Engineer: The target is an MPN domain-containing protein from the Bacteroidota/Chlorobiota group, and the binder is an 87-residue helical minibinder. Here are the two starting sequences.

Target: MTKEFHTNISQITLQYQRKVKANERPKISSALRAYQLFRANWDDMTINLFEEFKILLLDRNNCCMGIVPIAKGGVSGVTVDPKLIFASALKARACGIILGHNHPSGGLKASSADKAITRKIVQGAHYLDISILDHLIVTDDEYYSMADDNLVSFTL

Starting binder: GRRRLERLFQAFLAVLLDYYKDDPEKVQALAAELENSGLSARERIQLIAEFAVEALDDGDLEVAEKIFDILMDFIEAAIEDDEEFSQ

Computed backbone of the complex, before any changes:
Amino acid sequence: MTKEFHTNISQITLQYQRKVKANERPKISSALRAYQLFRANWDDMTINLFEEFKILLLDRNNCCMGIVPIAKGGVSGVTVDPKLIFASALKARACGIILGHNHPSGGLKASSADKAITRKIVQGAHYLDISILDHLIVTDDEYYSMADDNLVSFTL
Amino acid sequence: GRRRLERLFQAFLAVLLDYYKDDPEKVQALAAELENSGLSARERIQLIAEFAVEALDDGDLEVAEKIFDILMDFIEAAIEDDEEFSQ
Repeated sequence: MTKEFHTNISQITLQYQRKVKANERPKISSALRAYQLFRANWDDMTINLFEEFKILLLDRNNCCMGIVPIAKGGVSGVTVDPKLIFASALKARACGIILGHNHPSGGLKASSADKAITRKIVQGAHYLDISILDHLIVTDDEYYSMADDNLVSFTL
Repeated sequence: GRRRLERLFQAFLAVLLDYYKDDPEKVQALAAELENSGLSARERIQLIAEFAVEALDDGDLEVAEKIFDILMDFIEAAIEDDEEFSQ
């Protein structure tokens, strides 16, 4: 009769879990403030072990709505799916995004792949009326801001 | 190019027509959108994004995934067709 195919899979949590009232959201006024939010919400056990890519979602006042993990264990060139970034931002109704990834080595140099994916995300976000404000490389005690260094154009 | 953008938009509309087939008012509204030839690529992207989020909000994850896949392909095609980005 029946042969069942059991497909218990995790539902992707594009769910926005509101932990902080809107008037209590931290304002991101600088790359340093963005780094502080990434660092405080990055696992101390993994920040020096493997690469992760995460995003901060911003409301219309540039206040942080939350952090979303996007990818783990990246390799040069193709570690990040823009679909998950944009789906997360659209579901949360974010107006802005700050990109971030760690370098376990402690190095702060952006690769050509890092720049290429940043440009691709900026181009796509333009069509969605979502601002990409920066891409930070983070370590356990330092950061590098691509926007502050004008490494990539974040305005179109 | 423009043929790919039109094909992708038609695929999106087919998903919507199936999703709302039991709602005549929604079908009529969608038919009016089909007759509106003036939508830019940007406006079409924003329309597709609105329905992708609506499907997520309704909890229909299979439909939402289909619409998000079309959205990503459409954006990619729009970037390839846009001289500001392809230069």

What chemical problem does this site pose?

Analyst: It mixes grease and charge. The target offers Phe86, Ala87, Leu90 and Leu128 as nonpolar surface, with Tyr127 beside them, while Lys83, Lys91, Lys120 and Asp129 place charges around that patch. A binder has to cover the first group without leaving the second unanswered. The starting binder uses its third and fourth helices. On helix 3, Ala49 and Val53 lie against target Leu90, Asp57 pairs with Lys91, and Arg42 pairs with Asp129. On helix 4, Phe68 and Met72 cover the Lys83 region, Asp69 pairs with Lys83, and Ile75 and Ile79 reach Leu128 and Tyr127. Structures and outcomes here are both computed: each effect comes from a structure prediction model's interface score, and no experiment has confirmed any of them.

Engineer: Trial 1 is A49V, in the middle of helix 3. Ala49 is a small side chain resting on target Leu90. Does a slightly bigger one help?

Analyst: The change underperforms in silico, so the starting binder remains the best design so far. Val49 still touches Leu90, so the contacts alone don't explain the loss. The added bulk may fit less well in a place that suits alanine.

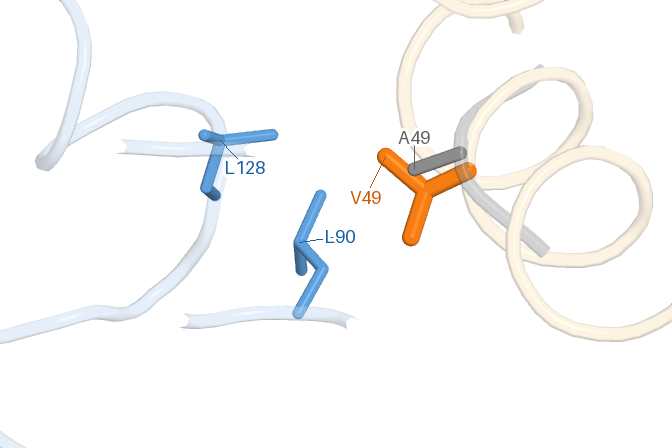
Close-up of A49V with target Leu90 and Leu128; the old side chain is gray, the new one orange and the target's residues blue. Only one of the repeated predictions is pictured each time, with dashes for its possible hydrogen bonds; some don't hold up in repeat predictions, and the text doesn't count them.

Engineer: Trial 2 joins two changes, V53G/F85W. Val53 sits on helix 3 against Leu90. Phe85, near the end of helix 4, touches Gln123, His126, Tyr127 and Leu156. What happens when one shrinks and the other grows?

Analyst: The predicted effect is strongly negative, and neither change is kept. The model no longer settles on a trustworthy pose, so there are no new contacts to read. Glycine removes the side chain that met Leu90 and also tends to loosen a helix, which may contribute, but the pair can't be separated here.

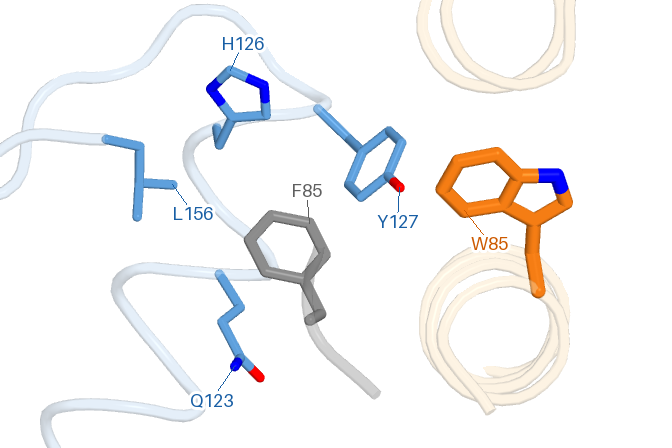
Close-up of F85W, with the variant laid onto the earlier design's pose, near target Gln123, His126, Tyr127 and Leu156.

Engineer: Trial 3 is I79E on helix 4. Ile79 packs against the target's Gln123 and Tyr127. Could an acid work there instead?

Analyst: By the score it is far inferior, and Ile79 stays. Glu79 still reaches Gln123 and Tyr127, but neighboring Phe85 loses its contacts with Gln123 and Leu156. The likely reason is that a charged side chain is a poor replacement for a greasy one at this packed spot.

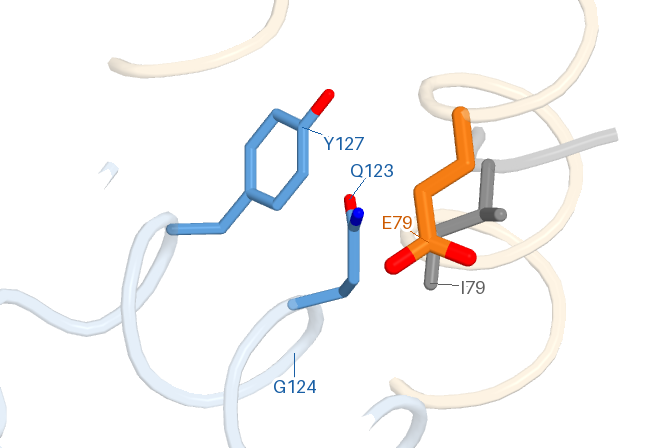
Close-up of I79E with target Gln123, Gly124 and Tyr127.

Engineer: Trial 4 returns to position 49 with A49P/L61W. Ala49 rests on Leu90; Leu61, at the start of helix 4, has no steady contact with the target.

Analyst: This pair is expected to be a much weaker binder, so the starting binder is still the best design so far. No reliable pose emerges, and the fate of either residue can't be read. Proline commonly disrupts the middle of a helix, which makes it a plausible culprit, though L61W is not cleared.

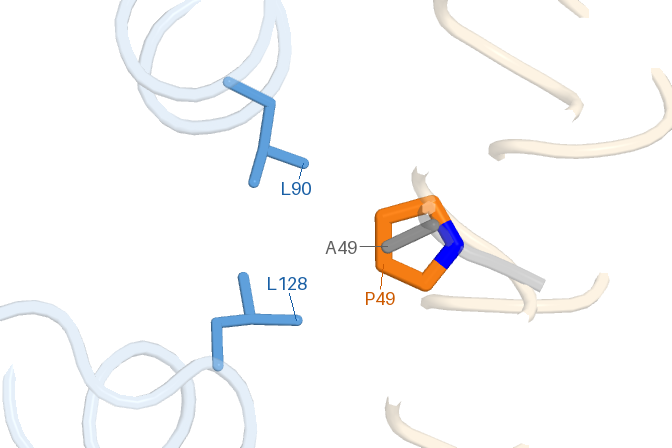
Close-up of A49P with target Leu90 and Leu128.

Engineer: Trial 5 is A78F. Ala78 is a small helix 4 residue touching target Tyr127. A phenylalanine could offer that tyrosine another ring.

Analyst: The change is predicted to be severely deleterious and is dropped. The model loses confidence in how the two proteins sit together, so no ring-to-ring contact can be claimed. Phenylalanine is much larger than alanine, and there may be no room for it.

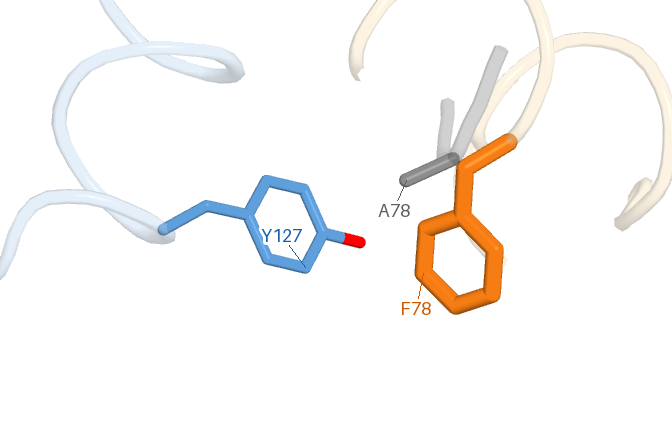
Close-up of A78F with target Tyr127.

Engineer: Trial 6 is L71M, also on helix 4. Leu71 only grazes Leu90. Does swapping one nonpolar side chain for a longer, more flexible one matter?

Analyst: It does: the change outperforms in silico by a large margin, and L71M is carried forward in the best design so far. Met71 now packs against both Leu90 and Leu128. Elsewhere, Gln46 gains a hydrogen bond to the backbone of Tyr127, Glu65 forms a salt bridge with Lys83, and Ile75 adds contact with Tyr127. Methionine's reach probably lets it cover more of the greasy patch.

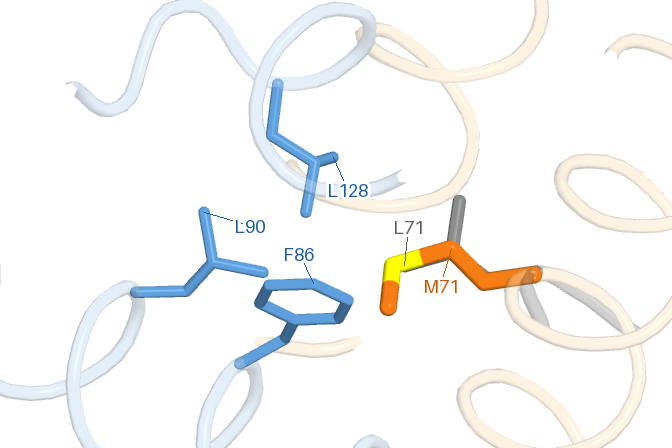
Close-up of L71M with target Phe86, Leu90 and Leu128.

Engineer: Trial 7 tests the same position with M71D. Met71 now covers Leu90 and Leu128; aspartate is shorter and charged.

Analyst: The result is expected to be a far weaker binder, so Met71 stays. Asp71 makes only a marginal contact with Leu128. Ala49 also loses Leu90, and the salt bridge between Glu65 and Lys83 disappears. An acid facing two leucines offers them little, which fits the drop.

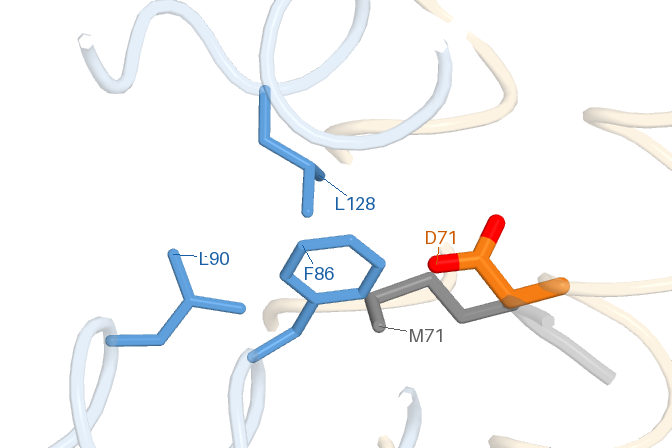
Close-up of M71D with target Phe86, Leu90 and Leu128.

Engineer: Trial 8 is F85E. In the best design so far, Phe85 touches Gln123, His126 and Tyr127. How much does that large ring contribute?

Analyst: Little, it seems. The change is predicted to be neutral, and Phe85 is retained. Glu85 makes no steady contact with the target, yet the score hardly moves. The phenylalanine's contacts therefore look dispensable, perhaps because they lie at the end of the helix.

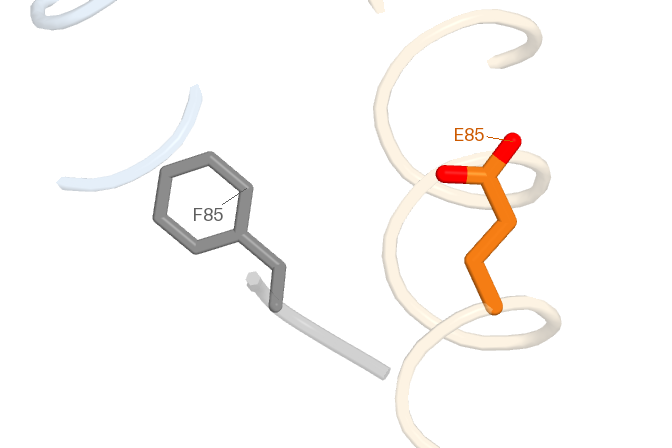
Close-up of F85E, with the old binder laid onto the new pose and no target residue close enough to be drawn.

Engineer: Trial 9 is I45L on helix 3. Ile45 packs against Tyr127, and leucine is the same size with a different shape.

Analyst: Even so, the variant is inferior by the score, and Ile45 remains. Leu45 keeps Tyr127 and even adds Leu128, but Gln46 loses its hydrogen bond to the Tyr127 backbone and Ile75 loses its contact with Tyr127. Those losses next door may outweigh the extra contact.

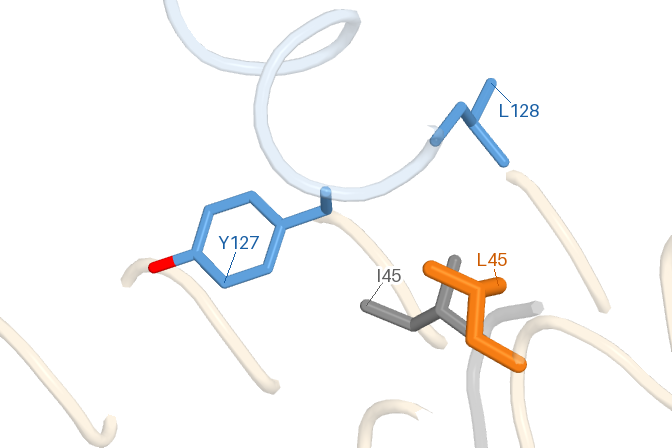
Close-up of I45L with target Tyr127 and Leu128.

Engineer: Trial 10 combines D82E/F85D. Asp82 hydrogen-bonds to Tyr127, and Phe85 touches Gln123, His126 and Tyr127.

Analyst: No real shift is predicted for the pair, and the best design so far is unchanged. Glu82 keeps the hydrogen bond to Tyr127, while Asp85 has no steady contact. Both acids at position 82 can make that bond, which may be why the longer one is tolerated.

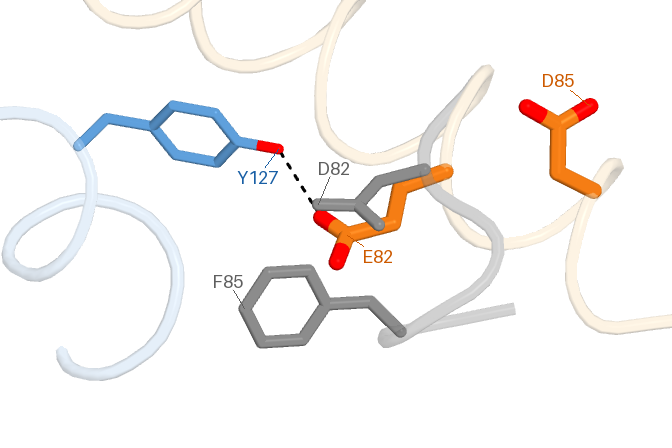
Close-up of F85D and D82E, with the old binder laid onto the new pose, near target Tyr127.

Engineer: Trial 11 is A32D, on helix 2. Ala32 has no steady contact with the target. Does a new charge there register at all?

Analyst: Its computed effect is neutral, and Ala32 stays. Asp32 makes no steady contact either, so a flat result is unsurprising for a residue away from the interface.

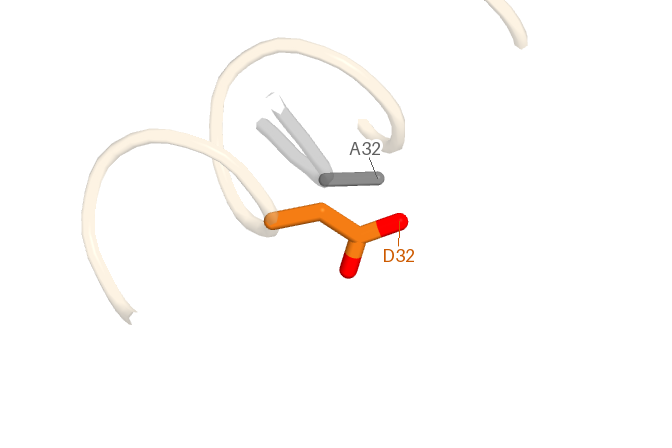
Close-up of A32D, with no target residue close enough to be drawn.

Engineer: Trial 12 is F68E/I75Y. On helix 4, Phe68 packs against Lys83 and Ala87, while Ile75 packs against Tyr127 and Leu128. The glutamate might pair with that lysine.

Analyst: The double change is predicted to be highly deleterious, and neither half is adopted. No dependable pose is left, so the hoped-for pairing can't be confirmed. Losing Phe68's nonpolar surface could hurt, but so could the bulkier, more polar Tyr75; this trial doesn't say which.

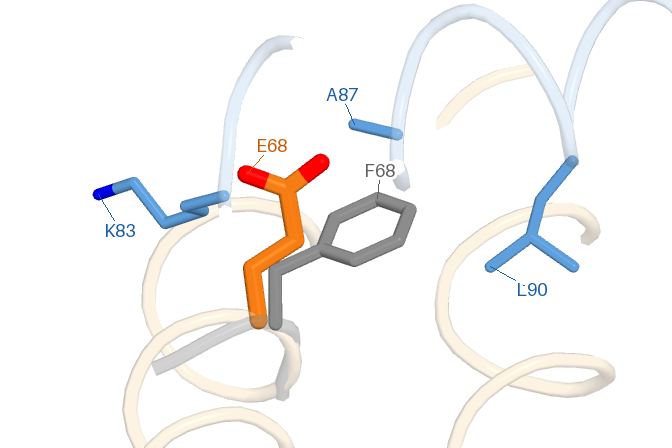
Close-up of F68E, with the variant laid onto the earlier design's pose, near target Lys83, Ala87 and Leu90.

Engineer: Trial 13 is M72R. Met72, on helix 4, covers Pro82, Lys83 and Phe86. Arginine is long too, but positively charged.

Analyst: It scores far below the best design so far, which keeps Met72. Arg72 gains a salt bridge with target Asp81, and Glu76 gains one with Lys120. In exchange, position 72 gives up Pro82 and Phe86 and sets a positive charge close to Lys83. That repulsion, with the lost greasy contact, is the likely cost.

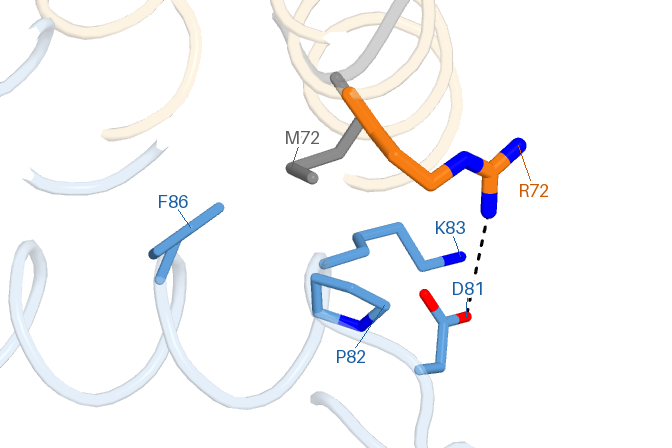
Close-up of M72R with target Asp81, Pro82, Lys83 and Phe86.

Engineer: Trial 14 is F68L/A78E. Phe68 lies on Lys83 and Ala87; Ala78 touches Tyr127 and hydrogen-bonds to it through its own backbone.

Analyst: Together they are expected to make a weaker binder, so both originals stay. Leu68 still covers Lys83 and Ala87, and Glu78 still touches Tyr127, but the backbone hydrogen bond is gone. Arg42 trades its hydrogen bond with His126 for simple packing, and Ile79 loses Tyr127. The disturbance around Tyr127 may matter more than the smaller residue at 68, though the pair leaves that open.

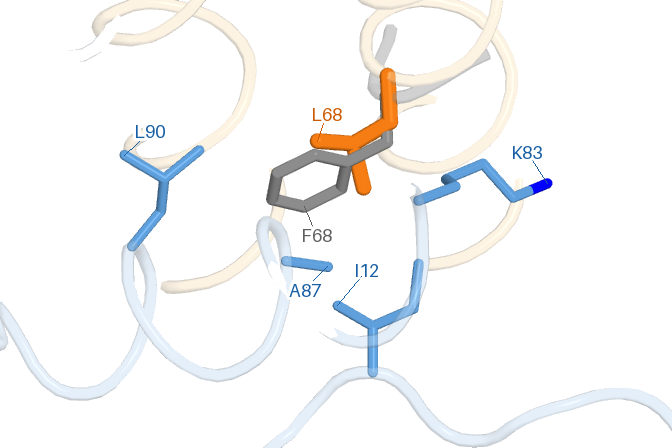
Close-up of F68L with target Ile12, Lys83, Ala87 and Leu90.

Engineer: Trial 15 is R42K/E76W. Arg42 on helix 3 packs against Tyr127, pairs with Asp129, and hydrogen-bonds to His126, including its backbone. Glu76 on helix 4 has no steady contact.

Analyst: This pair is superior by the score, a plain gain, and both changes are carried forward. Lys42 keeps Tyr127 and the salt bridge with Asp129 but gives up the His126 hydrogen bonds. Trp76 packs against Pro82 and Lys120, and Ile75 adds Gly124, while Ala78's backbone loses its hydrogen bond to Tyr127. The broad new tryptophan contact may drive the gain, but neither change is tested alone.

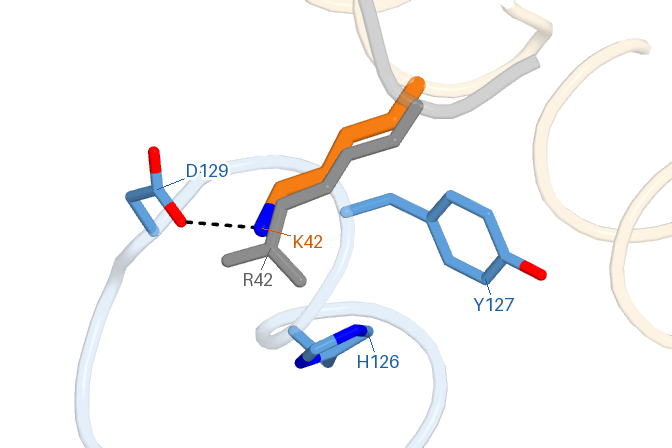
Close-up of R42K with target His126, Tyr127 and Asp129.

Engineer: So which design ends up on top, and how does it differ from the start?

Analyst: The design from trial 15 is the overall best, predicted to be far superior to the starting binder. It carries L71M, R42K and E76W, and the model is confident in its interface.

Final binder: GRRRLERLFQAFLAVLLDYYKDDPEKVQALAAELENSGLSAKERIQLIAEFAVEALDDGDLEVAEKIFDIMMDFIWAAIEDDEEFSQ

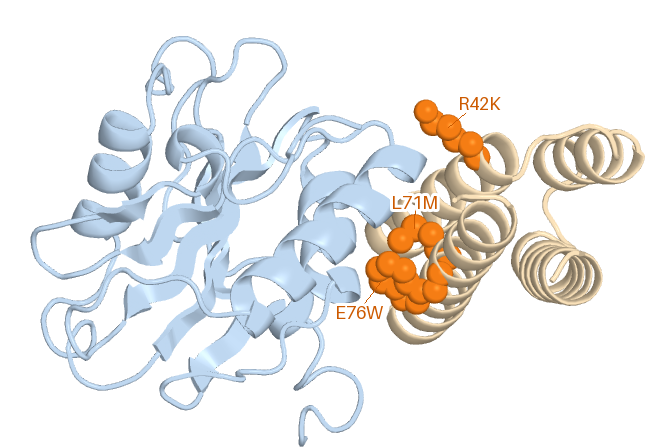
The whole final complex, with the target pale blue, the binder pale orange, and the side chains that differ from the start shown as orange spheres.

Engineer: What does this target want from a binder?

Analyst: The predictions favor a nonpolar core on helix 4, answering Leu90, Leu128, Phe86 and Tyr127. Position 71 wants methionine: leucine scores lower and aspartate far lower. Positions 72 and 79 want to stay greasy, as Met72 and Ile79, since arginine and glutamate there are costly. Phe68 and Ile75 look worth keeping, though their changes come only in pairs.

On helix 3, Ile45 is preferred over leucine. Position 49 favors alanine: valine is worse alone, and proline fails alongside another change. Position 78 also favors alanine, with phenylalanine strongly disfavored and glutamate part of a losing pair. Val53 appears useful against Leu90, but its only change is also paired.

Charge belongs around that core. Asp57, Glu65 and Asp69 answer Lys91 and Lys83, and a positive residue at 42 answers Asp129; the three acids are never changed directly, so their value is inferred from contacts. A broad aromatic at 76, over Pro82 and Lys120, is promising but not isolated. Position 85 tolerates acids despite losing its contacts, and position 32 is indifferent to the one change tried. The main things to avoid are charges buried against the leucines or Tyr127, a positive charge beside Lys83, and bulk where alanine fits.